A nanobody against a FeoA-like domain protein

An arginine, set in a helix just beyond a glycine-rich loop, was the most distinctive residue of the site considered here. It belonged to the ferrous iron transporter FeoA-like domain-containing protein of Lacticaseibacillus, of which the sequence shown may be one domain. Nothing was tested at the bench: all structures and all effects on binding were computed.

The target sequence was: MSAMQALIDVRESGAYLLMSVGGSGALRRHLAEMGLVVGKKVTVVQPASKLSGMVIFFQGQRLAISDEIASLLVVRPFAMDADTPAIALADLPLRQAGLIRTIKGDPSLRHRLMDMGLTKGTLVKIHQIAPLGDPIELAVRGYKLSIRKQDAAHVLVTEVTSDGDT

The starting nanobody was: QVQLVETGGGLVQPGGSLRLSCTASGFTFSERLMTWYRQAPGKQRELVAVINPDGDNINYTDSVRGRFTISRDNTKNMVYLQMNSLKPEDTAVYYCNVAGSRSWGQGTQVTVSS

Computed backbone of the complex, before any changes:
């Protein structure tokens, strides 16, 4: 069961997917500079308690998160690779979101897709599909990106539900 | 001090609709994630819907997706939950809150019975 909750309310260690970020515009920009954006995986190492603040593992480092910051983030439990099937981005339905799990193909293709912003852990949503099925327009990190269907076939995603437009 | 007042609950038949309203004060409403939670008898309170400050990022729990719509009015410090196609499983006390707050309103009872 994917139960959404404020990060401050998380009581179990484990992997979580960042679903929403609050706070002032300035604070949201600071969090984004740290890489804390919607669609990123956050590992809770130590839940918050009355005796101690929350500790997360993020981007290879342990970070202490204040109760105030943890209250501005909404997450849901996330399992990758072992328990969650992946599909090709080309097969993701219109208006559905997926979390990029891996990119296949030769090194030049992988580098090109990564330069476009399609990296492991990035949330993407199918915004539009051209009438002939190609190209596919993605919503990524607040901007639109057109991609060939054949290229999207090399991007594996874990399907994730998101109801808001970005 | 955070204060939350929920209204709009009631008794409805399966398939019916209700619109819940929440008036919020005691914090900078326009900067916070606003949420609806529900608590069925004997169960833990669960987050049902969340809307970000700008209203452009919205998430629902799977059981209500496509049936419930959260919205907000930052000029009135209000958050709403339009509930359509109601099912007996939706029976609960519904609470609005700012994400992560320990301050709760009285909630509003929604009862869906055949």
């Amino acid at each position: 069961m994917s139960a959404m909750q404020a990060l401050i309310d998380v009581r179990e260690s484990g992997a979580y997917l960042l679903m929403s970020v609050g706070g002032s515009g300035a604070l949201r920009r600071h969090l984004a500079e740290m890489g804390l954006v919607v669609g990123k995986k956050v590992t809770v190492v130590q839940p918050a308690s009355k005796l101690s603040g929350m500790v997360i593992f993020f981007q290879g480092q342990r970070l202490a998160i204040s109760d105030e910051i943890a209250s501005l983030l909404v997450v849901r439990p996330f399992a990758m690779d072992a328990d969650t099937p992946a599909i090709a981005l080309a097969d993701l339905p219109l208006r559905q979101a997926g979390l990029i799990r891996t990119i296949k193909g030769d090194p030049s293709l992988r580098h090109r897709l990564m330069d476009m912003g399609l990296t492991k852990g990035t949330l993407v949503k199918i915004h539009q599909i051209a009438p002939l099925g190609d190209p596919i327009e993605l919503a990524v990190r607040g901007y639109k990106l057109s991609i060939r269907k054949q290229d999207a076939a090399h991007v594996l995603v874990t399907e994730v539900t998101s109801d808001g437009d970005t | 001090q955070v204060q939350l007042v929920e209204t709009g609950g009631g008794l409805v038949q399966p398939g019916g609709s209700l619109r819940l309203s929440c008036t919020a004060s005691g914090f900078t409403f326009s900067e916070r994630l606003m949420t609806w939670y529900r608590q069925a008898p004997g169960k833990q309170r669960e987050l049902v819907a969340v809307i970000n400050p700008d209203g452009d990022n919205i998430n629902y729990t799977d059981s209500v997706r496509g049936r419930f719509t959260i919205s907000r009015d930052n000029t009135k410090n209000m958050v709403y939950l339009q509930m359509n196609s109601l099912k007996p499983e939706d029976t609960a006390v519904y609470y609005c809150n700012v994400a992560g707050s320990r301050s709760w309103g009285q909630g509003t009872q929604v009862t869906v019975s055949s």

Residues were numbered sequentially along each chain, without an antibody numbering scheme. Initially, the binder's CDR1 lay against target residues 20 to 24 and 71 to 74. CDR2 reached the target's Met4, Met19, Ser20 and Arg28, while framework residues met both ends of the target chain. Each step made one edit to the parent sequence, the best design up to that point, and was judged against it.

The first step was p.Ile58Ala in CDR2, where the isoleucine shared a backbone-to-backbone hydrogen bond with the target's Gly164. Predicted affinity fell, and the edit was dropped. The variant could not be placed reliably on the target. Alanine keeps the same backbone groups, so the contact alone did not explain the loss; the branched isoleucine may have steadied the binder's local conformation.

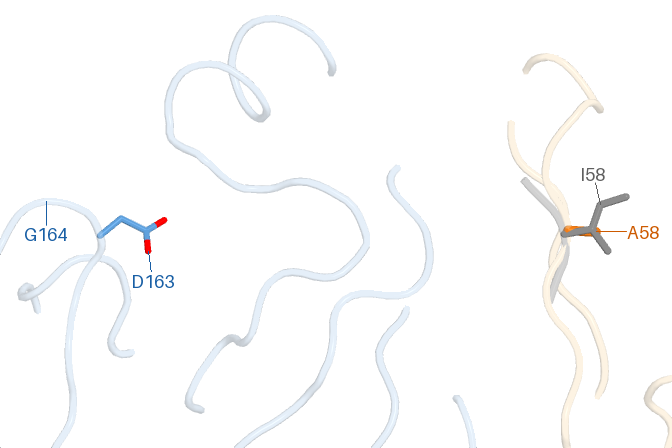
The p.Ile58Ala edit near target Asp163 and Gly164, with the old side chain gray, the new one orange and target residues blue. Each close-up shows one of several predicted models, with close polar atoms joined by dashes; only those that persist from model to model count as bonds in the text.

Also in CDR2, p.Asn52Leu replaced an asparagine that only grazed the target's Val21. The variant ranked far lower and was set aside. No dependable binding geometry emerged. Asparagine often supports a turn through hydrogen bonds that leucine cannot make, which might matter even with so little target contact.

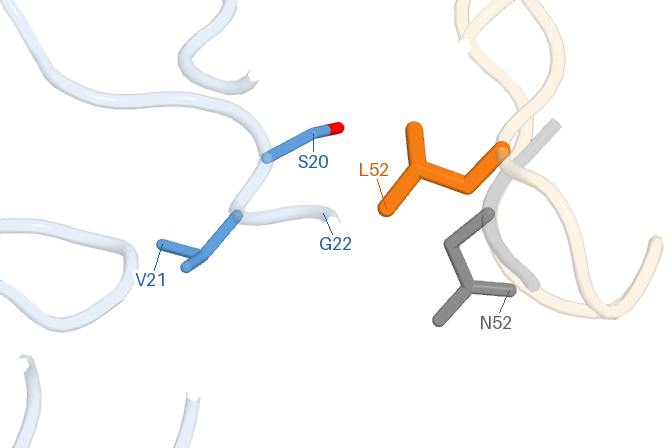
The p.Asn52Leu edit with target Ser20, Val21 and Gly22.

In CDR1, p.Leu33Gln altered a leucine that rested against the target's Ser20, Val21, Gly22, Leu72, Leu73 and Val74. Predicted affinity rose, and the variant became the parent sequence. The glutamine hydrogen-bonded to Ser20 and packed on Gly22. Elsewhere, binder Leu47 reached target Val74 and binder Asp62 reached target Ser2, while binder Glu31 lost target Gly23 and Ser24, and binder Arg32 lost target Leu72. An amide probably suited the polar groups along this strand, although the wider rearrangement made the cause hard to isolate.

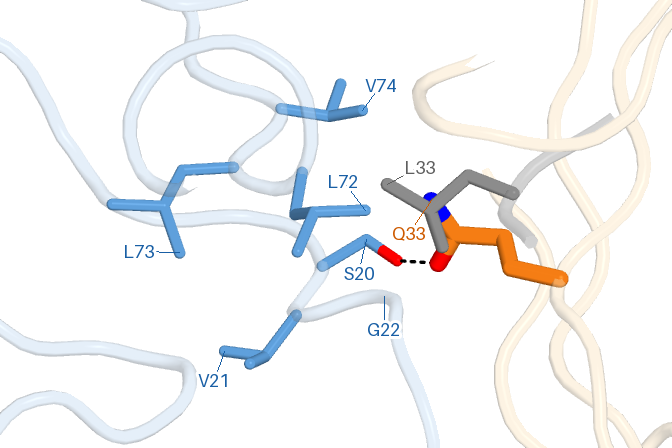
The p.Leu33Gln edit among target residues Ser20 to Gly22 and Leu72 to Val74.

The next step, p.Val50Ile, enlarged a CDR2 valine that sat against the target's Met4 and Ser20. It was predicted to be harmful, and valine stayed. The modelled complex was too uncertain to yield contacts, but the space may have been too snug for one more carbon.

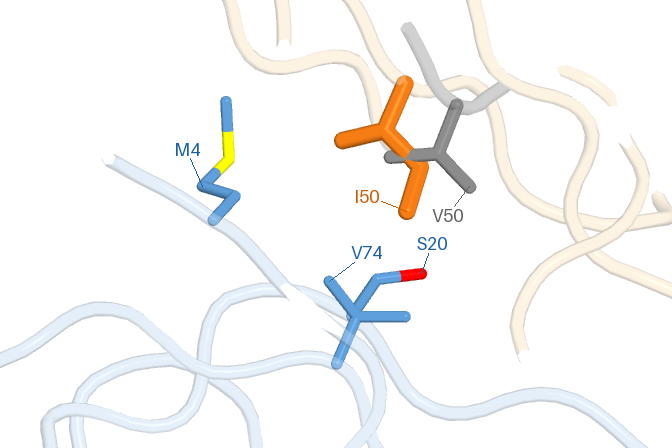
The p.Val50Ile edit with target Met4, Ser20 and Val74.

In CDR3, p.Gly100Leu added a side chain to a glycine that just brushed the target's Ser71 and Leu72. This variant was inferior by the score and went no further. Its position on the target was unresolved. Leucine may have crowded the target helix or restricted a bend that needed glycine's flexibility.

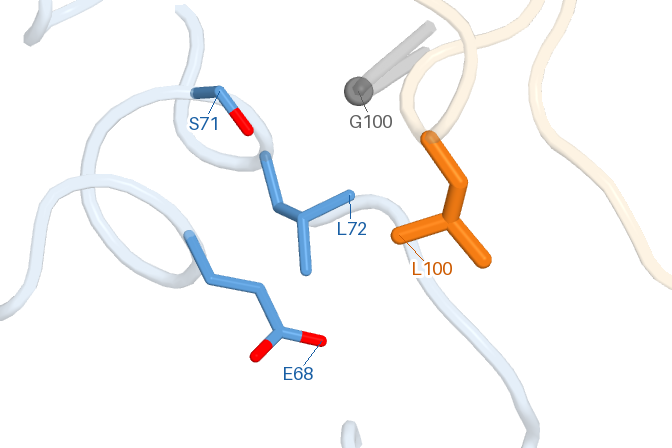
The p.Gly100Leu variant laid onto the earlier design's pose, with target Glu68, Ser71 and Leu72.

Asn59 of the binder's CDR2 packed on the target's Met4 and Met19 and hydrogen-bonded to the Met19 backbone. With p.Asn59Thr, predicted affinity was lower, so the asparagine remained. No trustworthy pose was obtained. Threonine branches close to the backbone and lacks the amide, and perhaps could not reach the same partner.

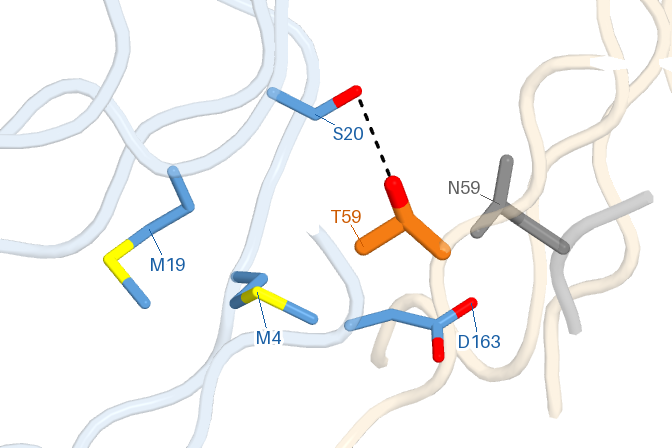
The p.Asn59Thr edit with target Met4, Met19, Ser20 and Asp163.

At the same position, p.Asn59Asp changed the chemistry facing those two methionines while keeping the shape. Predicted affinity fell sharply, and the parent sequence stood. Again the binding mode was uncertain. Aspartate cannot normally donate a side-chain hydrogen bond and would bring a charge against nonpolar neighbors. Together, the two substitutions suggested a need for a neutral donor with asparagine's reach.

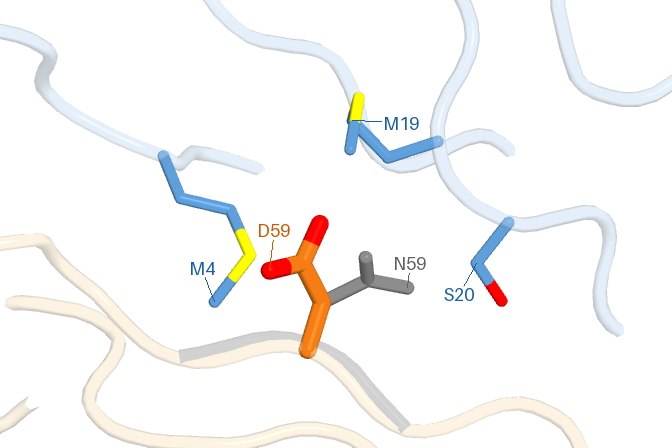
The p.Asn59Asp variant laid onto the earlier design's pose, with target Met4, Met19 and Ser20.

Back in CDR3, p.Ala99Leu extended an alanine that had only marginal contact with the target's Leu72. The variant ranked far higher and took over as the parent sequence. The new leucine packed on both Leu72 and Val74, and binder Gln33 exchanged its hydrogen bond to target Ser20 for one to the backbone of target Val21. The likely gain came from covering a hydrophobic patch that alanine was too short to fill.

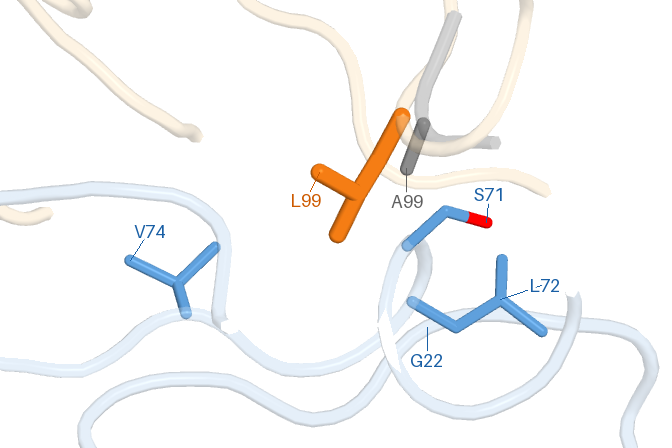
The p.Ala99Leu edit with target Gly22, Ser71, Leu72 and Val74, the old binder laid onto the new pose.

The edit p.Arg32Tyr replaced a CDR1 arginine that by then lay against the target's Gly23. Predicted affinity was essentially unchanged, and arginine was retained. Tyrosine packed on Gly23 and Ser24, binder Asp62 gained a hydrogen bond to target Ser2, and binder Leu99 reached target Gly22. These additions brought no clear benefit, suggesting that either large side chain could lie along this loop.

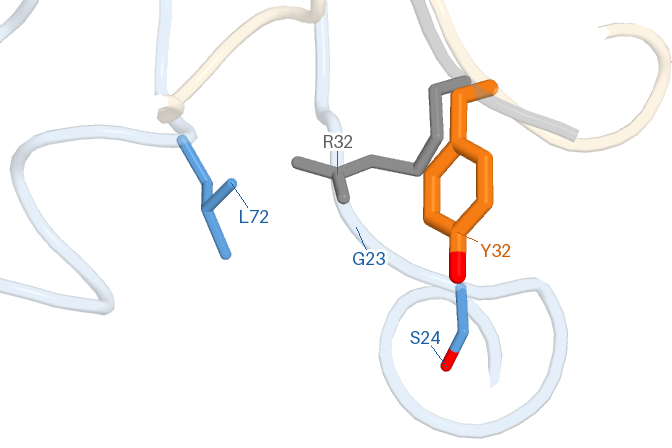
The p.Arg32Tyr edit with target Gly23, Ser24 and Leu72.

With p.Gly100Ser, a small polar residue replaced the CDR3 glycine that skimmed the target's Ser71 and Leu72. Predicted affinity was much lower, and the edit was discarded. The serine packed on Ser71 and hydrogen-bonded to its backbone. Binder Gln33 gave up the Val21 backbone for target Ser20 and the Leu72 backbone, and binder Asn52 also bonded to Ser20. Meanwhile, binder Glu31 lost its bond to target Arg28, and binder Leu47 left target Gln5. Even a small side chain apparently shifted the fit, at a cost the new hydrogen bonds did not repay.

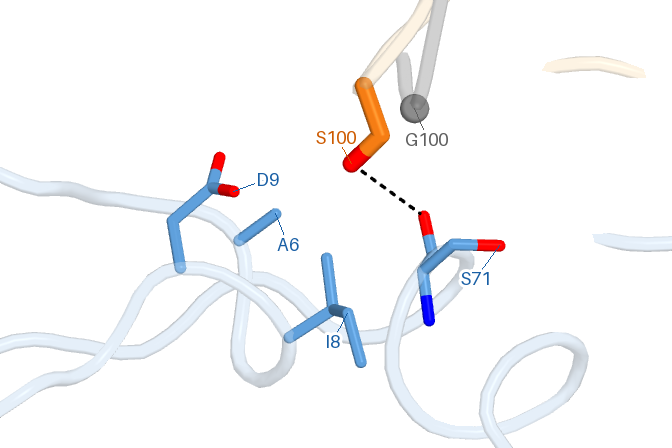
The p.Gly100Ser edit with target Ala6, Ile8, Asp9 and Ser71, the old binder laid onto the new pose.

The following step repeated p.Gly100Leu, now beside binder Leu99, with the glycine still at the fringe of target Ser71 and Leu72. It was far inferior by the score and was not kept. As before, no convincing complex formed, so the neighboring leucine did not seem to have made room for it.

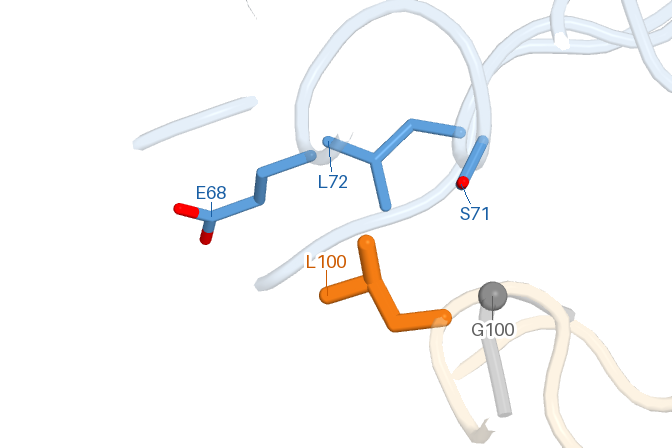
The p.Gly100Leu edit with target Glu68, Ser71 and Leu72.

In CDR1, p.Glu31Phe replaced a glutamate whose backbone hydrogen-bonded to the target's Arg28. The edit was predicted to be very harmful, leaving the parent sequence unchanged. Phenylalanine hardly reached Gly23 and Arg28, and the hydrogen bond disappeared. The ring presumably found little to pack on, and it removed a negative charge near the arginine.

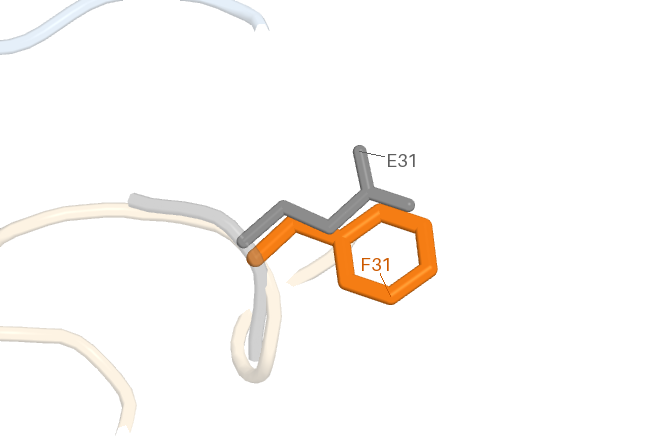
The p.Glu31Phe edit, with no target residue close enough to be drawn.

The edit p.Leu99Gly stripped away the CDR3 side chain covering the target's Leu72 and Val74. The variant ranked lower, and leucine was kept. Glycine retained only a faint contact with Leu72. Binder Gln33 returned from the Val21 backbone to target Ser20, and binder Tyr60 lost a backbone hydrogen bond to target Arg76. A new salt bridge from binder Arg102 to target Asp9 did not compensate. As with alanine, the likely shortcoming was an uncovered hydrophobic patch.

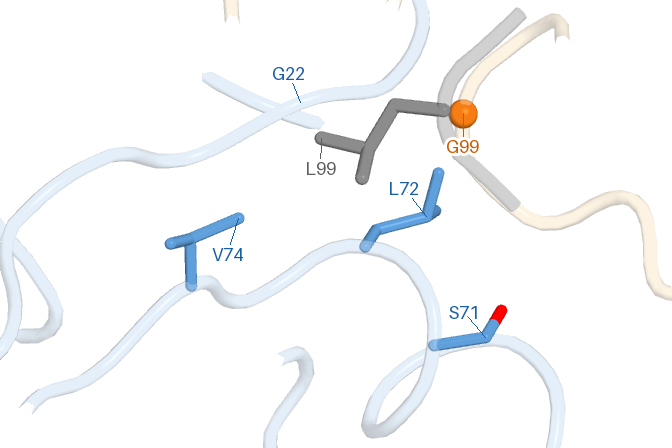
The p.Leu99Gly edit with target Gly22, Ser71, Leu72 and Val74.

Another step, p.Gly100Tyr, put an aromatic ring where glycine lightly met the target's Ser71 and Leu72. Predicted affinity fell steeply, and glycine stayed. The variant had no well-defined placement. Polar, aliphatic and aromatic replacements had now all ranked lower, pointing to a lack of space or a backbone shape that favored glycine.

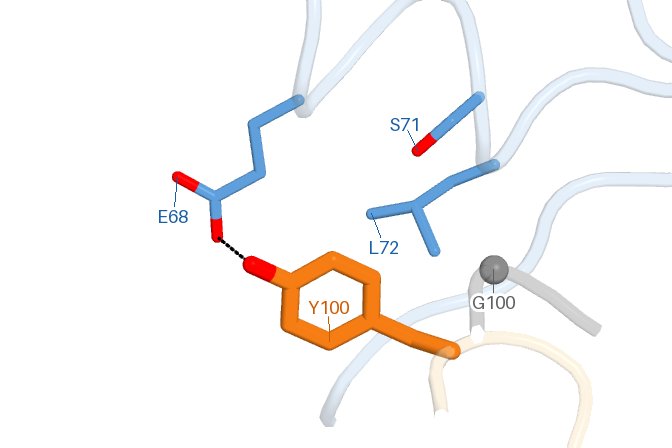
The p.Gly100Tyr edit with target Glu68, Ser71 and Leu72.

The edit p.Glu31Asp shortened the CDR1 glutamate that held the target's Arg28 through a backbone hydrogen bond. Predicted affinity was higher, and the edit was adopted. Aspartate kept that bond, added a salt bridge to Arg28, hydrogen-bonded to the backbone of target Gly25 and packed on target Ser24. The shorter side chain probably placed the same charge where it could meet both the arginine and the start of its helix.

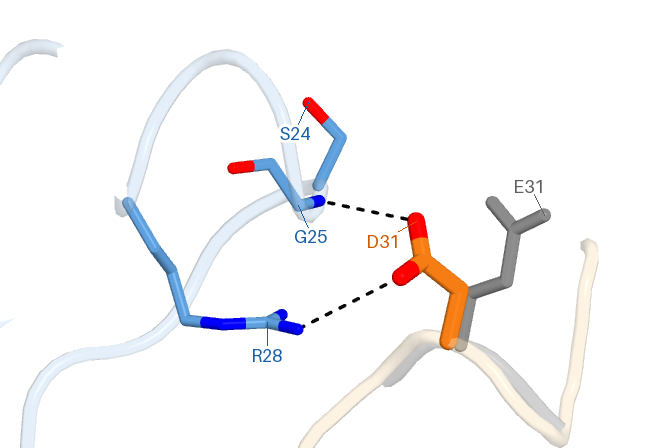
The p.Glu31Asp edit with target Ser24, Gly25 and Arg28.

The best design overall carried p.Glu31Asp, p.Leu33Gln and p.Ala99Leu. It ranked far higher than the starting nanobody, and its interface was predicted with confidence.

Its sequence was: QVQLVETGGGLVQPGGSLRLSCTASGFTFSDRQMTWYRQAPGKQRELVAVINPDGDNINYTDSVRGRFTISRDNTKNMVYLQMNSLKPEDTAVYYCNVLGSRSWGQGTQVTVSS

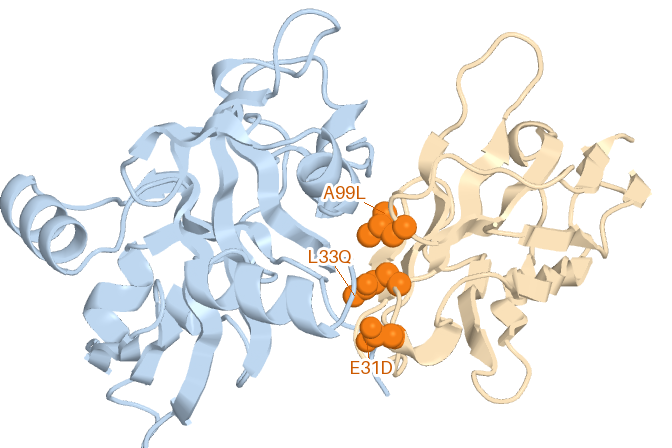
The whole final complex, with the target pale blue, the binder pale orange and the side chains that differ from the start as orange spheres.

For this target, the predictions favored a short acid at binder position 31 to meet Arg28, a neutral amide at 33 for the Val21 backbone, and leucine at 99 to cover Leu72 and Val74. They also favored keeping binder Asn59 against the Met19 backbone and the compact binder Val50 against Met4 and Ser20. Binder Leu47 and Asp62 completed the contact with the target's N-terminal segment, and position 32 accepted arginine or tyrosine.

The changes to avoid in the binder, by the same predictions, were a ring at 31, extra bulk at 50, threonine or an acid at 59, a very small residue at 99, and any of the side chains tried at 100. Asn52 and Ile58 were also best left in place, although their side chains had little apparent contact with the target.